# A minibinder for the Entomospira methylated-DNA--protein-cysteine methyltransferase

An aspartate sits in the middle of the site, on a loop that also carries valines and a proline, with more acidic side chains around it. The target is the methylated-DNA--protein-cysteine methyltransferase of Entomospira (the sequence may be one domain of it), and the binder has 68 residues in three helices. All structures and binding effects here are inferred by computation, and none has been observed in an experiment.

Target sequence: MAGYYQSPIGWWKIEAVGEALTWVGMVDSVSFQEQATTLEQETMQQLDAYFHGRLTVFDVPYSLGELSPFSHQIFQLLLDHVGYGQRITYGELANMANAPGASRAVGRAMSSNPITIIVPCHRVVGRHQIGGYAWSTSKKIWLLDHELQHLRAQR

Starting binder: MSWYEEPELATAVWRVLKDNPDDTSPEAVEIRRLRAEARTTPDREDRAVILREMLRALEAFLRRKAAQ

Co-folded model of the target and the binder:
């Protein structure tokens, strides 16, 4: 069972097992599914609110699966310290984890994120360039600009 | 909301609201209000205050249900 959400930058697939999301990511095509679970439907609604600028913090349950201790630490720091409309560099995040010089390891942790948007790896950028993103650099830029635009509109 | 410190709260709130979509008790109304407020509160310390209030409302809701 899976949910699908059409956003301004393309289609998203949402998968849950039991009471936890296990996947949020972009897809090139939509498969007809018989029905999304209740959690998948709730997540589609929160994604809709996010893409319309009405939601800045997600509150649906999810699981990142098994993580290395380093990846676990990096995602925790990201969720705790880098909110909507904010950014951090790979190097700064590595420094927060007491691993100076580990920017490439941070990048690898970001590429393993199964719950994109909700765990906001798009907010981790290079010092002089945006850096990579699982779905494309243009989509990363779009998400970053989207968040900034809606912060400004809330004045 | 920190998924290390409060993951059980997010799951419990999600479950309670899913199972009781039409409940209009003061506790349910407060949970829904606080959840909506938390969704638009990106500052972690400000959100933690809201989440503590939400936990109290959840506990009151569950006590009411258990007494019925």
């Amino acid at each position: 069972m899976a949910g699908y959400y059409q956003s301004p930058i393309g289609w998203w697939k949402i998968e849950a097992v039991g009471e936890a999301l296990t996947w949020v990511g972009m897809v090139d095509s939509v498969s007809f599914q018989e029905q999304a679970t209740t959690l998948e439907q709730e997540t589609m609604q929160q994604l809709d609110a996010y893409f319309h600028g009405r939601l800045t913090v997600f509150d649906v349950p999810y699981s990142l699966g098994e993580l290395s201790p380093f990846s676990h630490q990096i995602f925790q720091l990201l969720l705790d310290h880098v909110g909507y409309g904010q950014r951090i560099t790979y190097g700064e995040l590595a420094n927060m984890a007491n691993a100076p010089g580990a920017s490439r390891a941070v990048g690898r942790a970001m590429s393993s994120n199964p719950i994109t948007i909700i765990v906001p790896c798009h907010r981790v950028v290079g010092r002089h360039q945006i850096g990579g993103y699982a779905w494309s650099t243009s989509k990363k830029i779009w998400l970053l600009d989207h968040e900034l635009q809606h912060l400004r509109a809330q004045r | 909301m920190s998924w290390y410190e409060e993951p059980e709260l997010a799951t419990a709130v999600w479950r309670v609201l899913k199972d009781n979509p039409d409940d209009t008790s003061p506790e349910a109304v407060e949970i829904r209000r606080l959840r909506a407020e938390a969704r638009t509160t990106p500052d972690r310390e400000d959100r933690a205050v809201i989440l503590r209030e939400m936990l109290r409302a959840l506990e009151a809701f569950l006590r009411r249900k258990a007494a019925q």

Each step makes one or more swaps in the reference, the best design up to that point, and is judged against it. Swaps are always in the binder.

## The middle of the target loop

Step 1 is A10V, in helix 1, where the alanine only grazes target D59. Predicted binding is greatly improved, and the variant becomes the reference. The valine packs against target D59, V60 and P61, while binder P42 gains contact with target T56. The branched side chain probably fills space over the loop that a methyl group leaves empty.

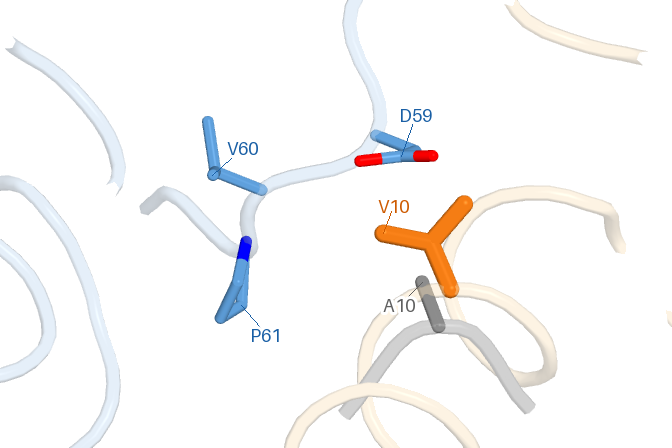
A10V beside target D59, V60 and P61, with the old side chain gray, the new one orange and target residues blue, as in all the close-ups. Each close-up shows one of several predicted models, with close polar atoms joined by dashes; the discussion ignores those that don't recur across predictions.

Step 2, A38Y, replaces a helix 2 alanine that makes marginal contact with target V57. It comes out behind in the prediction, so A38 stays. The tyrosine does pack on target V57 and D59, and the contacts do not explain the loss.

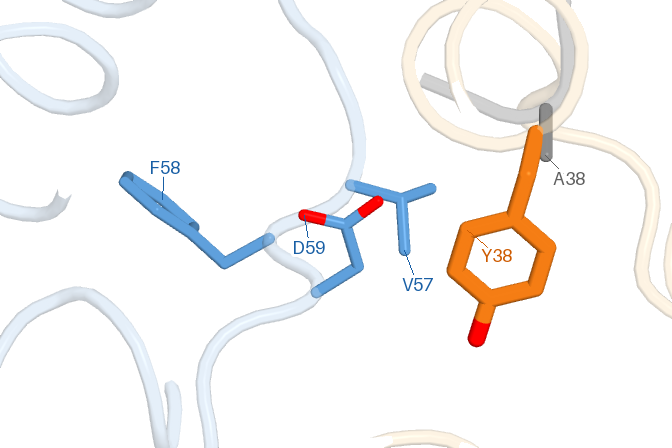
A38Y with target V57, F58 and D59.

## The flanks at target T38 and V57

Binder K18, in helix 1, rests against target T38, and step 3 tries K18T. The predicted effect is strongly negative, and the lysine is kept. No reliable pose emerges for the variant. Threonine has neither lysine's reach nor its charge, and either could matter with target E19 nearby.

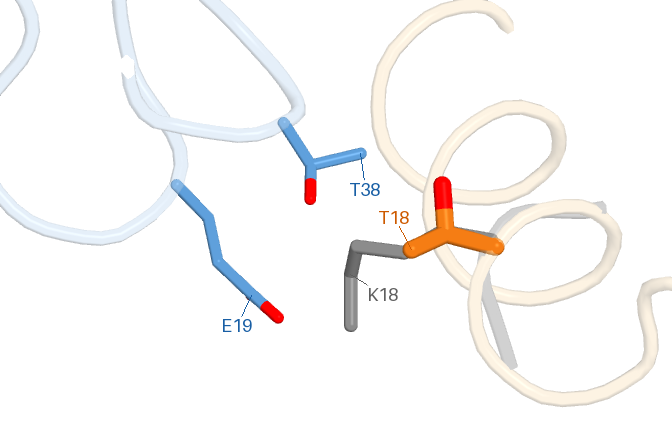
K18T with target E19 and T38.

Step 4, K18M, replaces the same lysine on target T38 with a long, neutral side chain. It falls far behind in the prediction and is dropped. Again the placement of the binder is uncertain. Methionine roughly preserves the length, which suggests that the missing amino group matters.

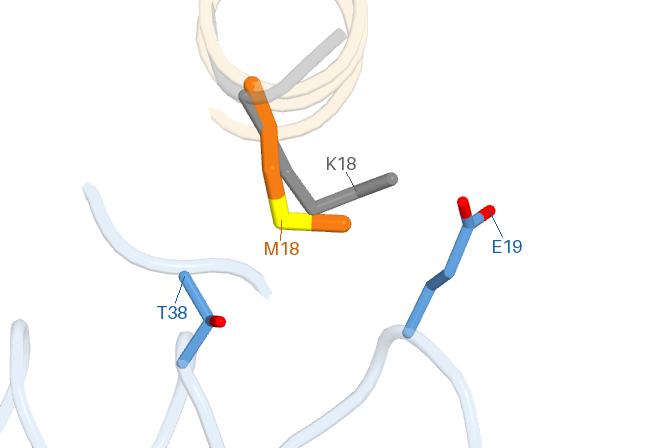
K18M laid onto the earlier design's pose, with target E19 and T38.

In helix 3, binder R47 lies against target V57. Step 5 makes R47I, and predicted binding is sharply reduced, leaving the reference as it is. The isoleucine finds no consistent partner. Binder R15 and P42 lose their packing on target E19 and T56, while binder W3 and Y4 pick up contacts with target D59, Q76 and L79. The binder appears to shift, so a nonpolar side chain is not enough to take arginine's place.

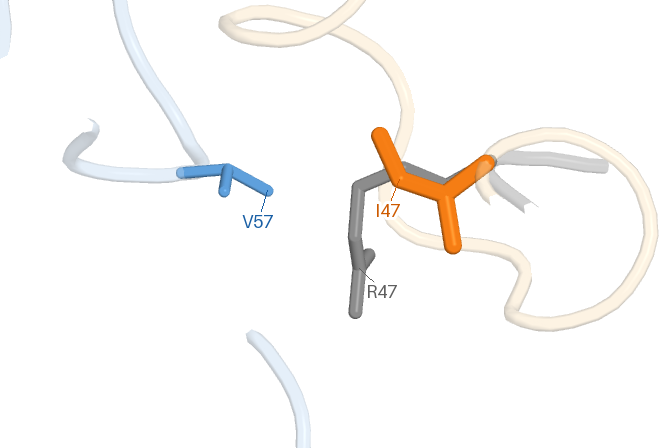
R47I with target V57.

## The turn facing target T56

Step 6 is T40V, at the end of helix 2, where the threonine brushes target R54 and T56. The variant comes out ahead in the prediction and becomes the reference. Valine touches the same residues just as lightly, so the contacts offer no explanation. Exchanging a hydroxyl for a methyl may suit the binder's own packing here.

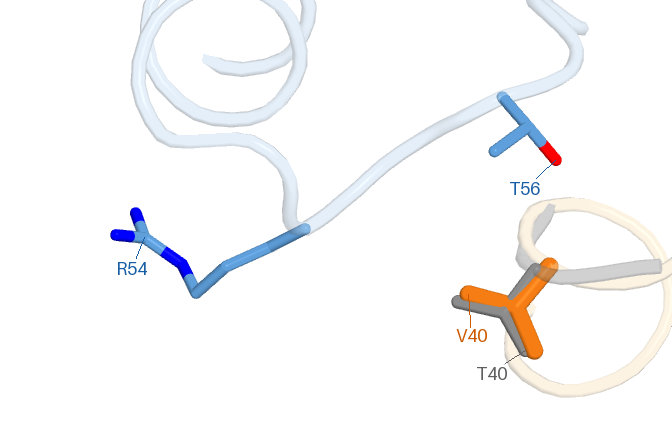
T40V with target R54 and T56.

Step 7, P42A, removes a proline in the following loop that packs on target T56. The predicted effect is negative, and the proline stays. Alanine hardly reaches that threonine. The ring probably supplies both a contact surface and stiffness in the turn.

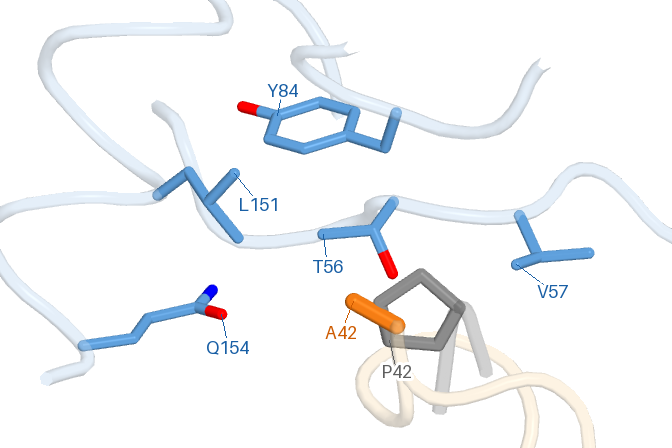
P42A with target T56, V57 and neighbouring residues.

## Around the loop, from target E19 to D80

Step 8 is K18V, another replacement for the lysine on target T38. Predicted binding is greatly reduced, and the swap is discarded. Valine makes only faint contact with T38. Binder W14 loses its packing on target E19 and a hydrogen bond to target E42, and now leans on target T38 and E42. Threonine, methionine and valine differ in shape but are all neutral, so lysine's charge is the likeliest common loss.

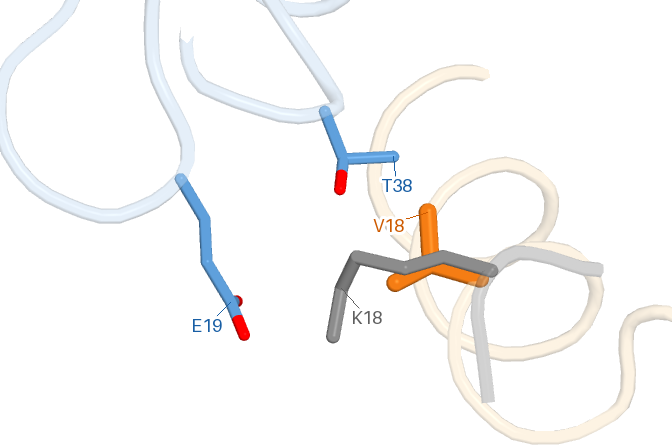
K18V with target E19 and T38.

Step 9 combines R15H/R39Y/T41M. Binder R15, in helix 1, forms a salt bridge with target E19, and binder T41, in the turn, skims target T56 and V57. Binder R39, in helix 2, forms salt bridges with target E42 and D59, packs on L55 and D59, and hydrogen bonds through its backbone to T56 and V57. The combination comes out far behind in the prediction and is not kept. It has no dependable pose. Removing arginines from an acidic surface is a plausible cause, but no single swap can be blamed.

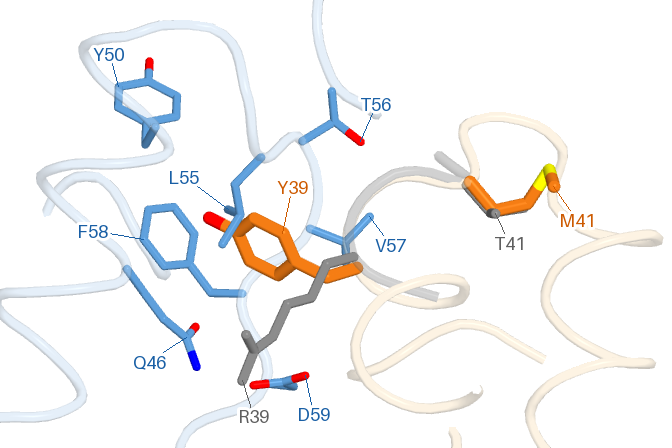
R39Y and T41M laid onto the earlier design's pose, with the target loop from L55 to D59.

Binder R44, in helix 3, packs on target D80 and forms a salt bridge with it. Step 10 reverses the charge with R44D. The predicted effect is large and negative, so the arginine remains. The new aspartate scarcely meets D80, while binder W3, Y4 and E5 gain contacts with target D59, L79 and D80, respectively. Replacing an attraction with like charges probably unsettles this edge of the interface.

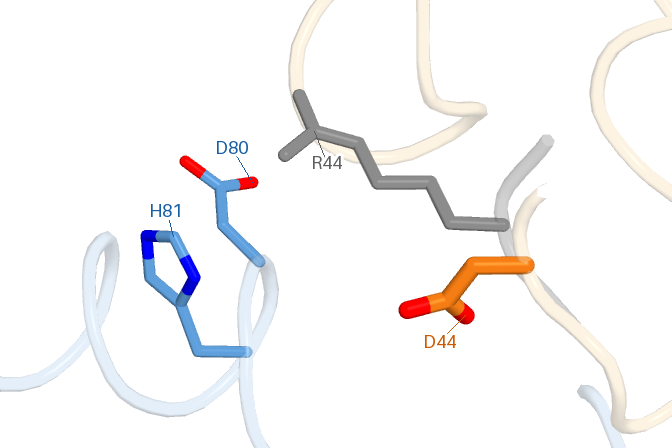
R44D with target D80 and H81.

Step 11, R47K, keeps the positive charge of the residue lying on target V57. Predicted binding is much reduced, and R47 is retained. Lysine still packs on V57, but binder R44 loses its packing on target D80. Charge alone seems insufficient, and arginine's flat guanidinium group may help to position helix 3.

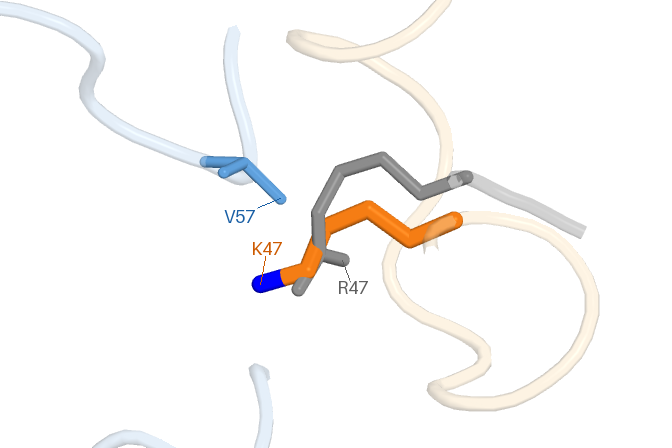
R47K with target V57.

Binder W14, in helix 1, packs on target E19, L39 and P61 and hydrogen bonds to target E42. Step 12 makes W14S, which lands far behind in the prediction and is set aside. The complex cannot be modelled with confidence. Serine probably leaves bare the broad patch that the indole ring covers.

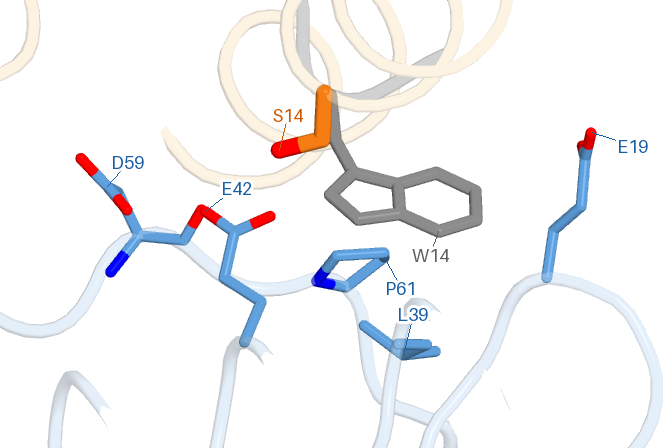
W14S laid onto the earlier design's pose, with target E19, L39, E42, D59 and P61.

## Target Y62 and the E42–D59 pair

Step 13 is P7R, at a helix 1 proline with no lasting target contact. Predicted binding is improved, and this becomes the reference. The arginine packs on target Y62 and hydrogen bonds to its backbone. Binder K18 also gains a salt bridge with target E19, although binder V10 loses its packing on target P61. Reaching Y62 probably helps, and removing a proline from the helix may contribute.

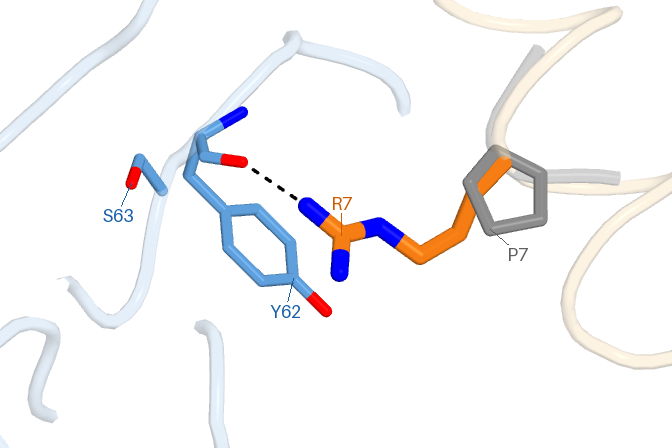
P7R with target Y62 and S63.

In helix 2, binder R35 forms salt bridges with target E42 and D59, and also packs on D59 and hydrogen bonds to its backbone. Step 14 tries R35G. The predicted effect is negative, and the swap is dropped. Glycine keeps only a trace of contact with D59, and binder W14 and R39 lose their polar links to target E42. The basic side chain likely helps neutralize the acidic pair, and glycine may also loosen the helix.

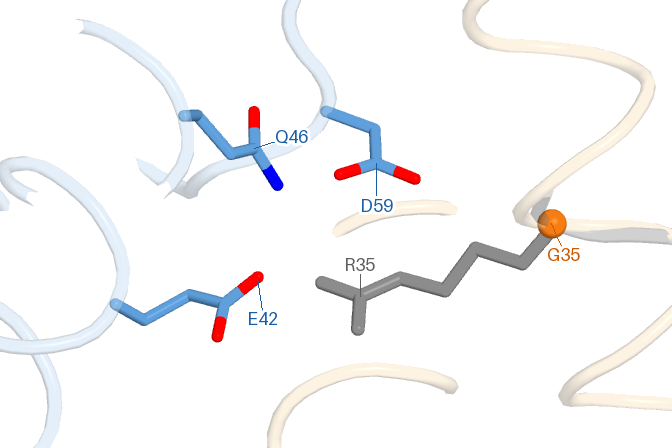
R35G with target E42, Q46 and D59.

Step 15, R39K, changes the other arginine that pairs with target E42 and D59, whose backbone binds target T56 and V57. It comes out behind in the prediction, so R39 stays. Lysine preserves the backbone hydrogen bonds and the packing on target L55 and D59, but the salt bridges disappear. Arginine's longer, forked end is probably better able to span the carboxylates.

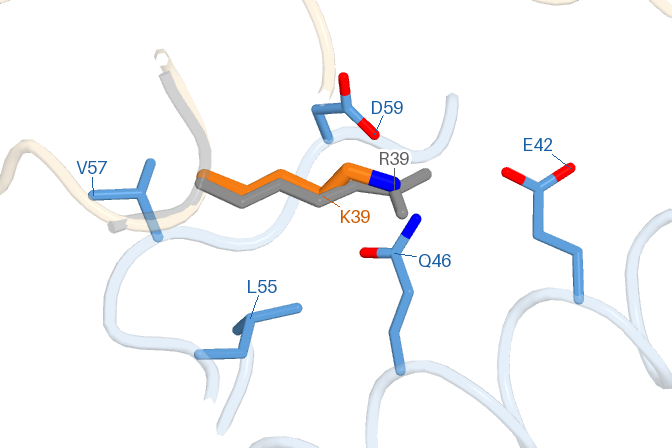
R39K with target E42, Q46, L55, V57 and D59.

Step 16 combines W3N/R7L/R35K. Binder W3, early in helix 1, packs on target Q76 and L79, binder R7 contacts the side chain and backbone region of target Y62, and binder R35 pairs with target E42 and D59. The predicted effect is positive, and all three swaps enter the reference. N3 hydrogen bonds to target Y62 and Q76, packs on L79, and makes a backbone hydrogen bond to D80. L7 keeps the packing on Y62 without the hydrogen bond, and K35 keeps the salt bridge to D59 alone. Binder R39 gains packing on target Q46, while binder W14 loses its hydrogen bond to E42 and binder R15 its packing on E19. The new polar contacts may outweigh the losses, but the swaps' separate contributions are unknown.

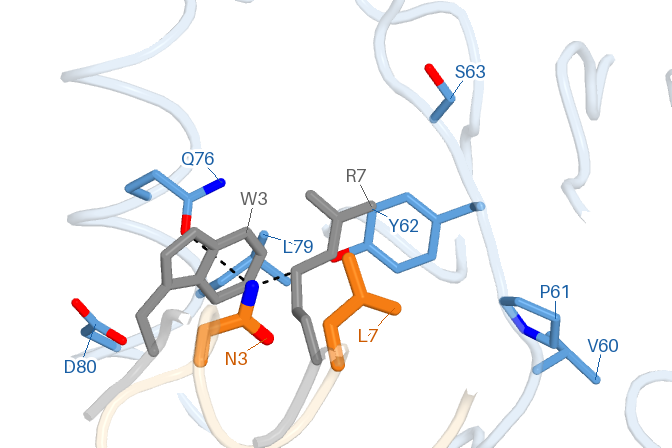
W3N and R7L with target Y62, Q76, L79, D80 and neighbouring residues.

## The target loop from R54 to V60

Step 17 tries R47K on the updated reference, where the arginine still lies on target V57. Predicted binding is reduced, less severely than in step 11, and the arginine is kept. Lysine again packs on V57, so the contacts do not account for the difference.

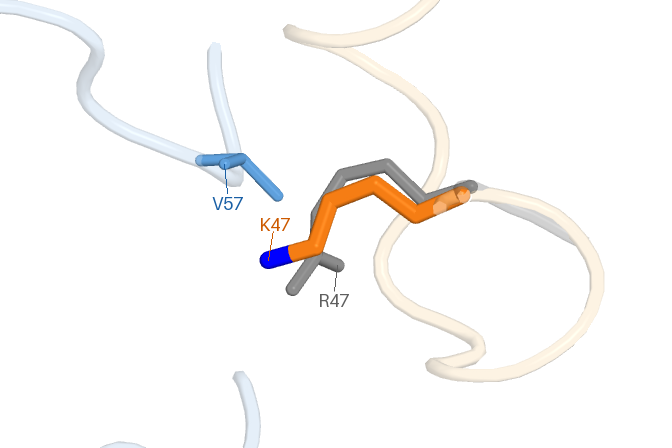
R47K with target V57.

Step 18 is V10Y/R39W/V40A. Binder V10 packs on target D59 and V60, and binder V40 lightly touches target R54 and T56. Binder R39 has its salt bridges and backbone bonds, along with packing on target Q46, L55 and D59. The variant finishes far behind in the prediction and is not adopted. No convincing pose is found. Large rings may crowd the loop, and the charge at 39 is gone, but these effects cannot be separated from each other or from V40A.

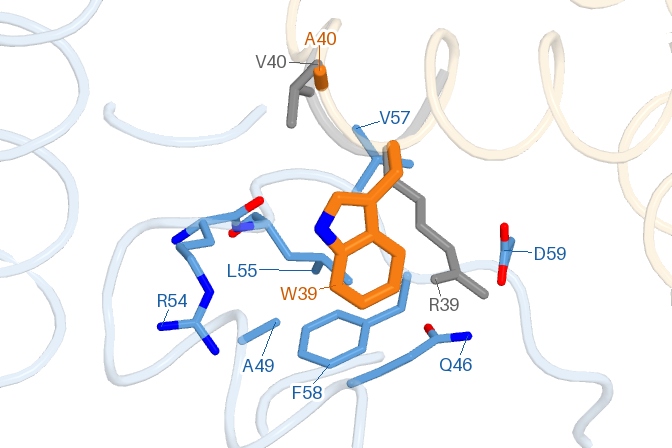
R39W and V40A laid onto the earlier design's pose, with target Q46, R54, L55, V57 and D59.

## The whole interface

The best design is the one from step 16, which differs from the start by W3N/P7L/A10V/R35K/T40V. It comes out far ahead of the starting binder in the prediction, and its interface is modelled with confidence.

Final binder: MSNYEELELVTAVWRVLKDNPDDTSPEAVEIRRLKAEARVTPDREDRAVILREMLRALEAFLRRKAAQ

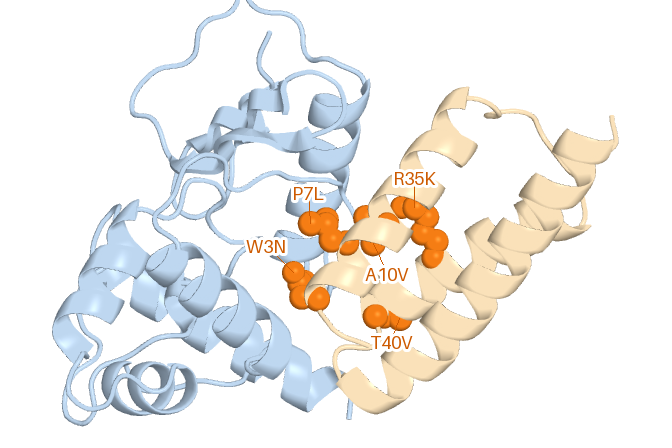
The final complex, with the target pale blue, the binder pale orange and the side chains that differ from the start as orange spheres.

The predictions favor a binder that covers the target loop from L55 to Y62 and meets the surrounding acids with positive charge. At the centre, they favor arginine at binder position 39 for target E42 and D59, with its backbone bonded to T56 and V57, and a basic residue at 35. Toward the edges, the preferred design has R15 and K18 facing target E19, R44 facing target D80, and arginine at 47 on target V57.

For packing, the predictions favor valine at binder position 10 over target D59 and V60, tryptophan at 14 over target L39 and P61, and proline at 42 on target T56. Valine is preferred to threonine at 40. Position 7 does well with a side chain that reaches target Y62, and asparagine at 3 fits between target Y62 and Q76, though it is tested only alongside other swaps.

The predictions argue against neutral residues at binder position 18, an acid at 44, serine at 14, glycine at 35 and tyrosine at 38. They also disfavor lysine in place of arginine at 39 or 47, where keeping the charge is not enough.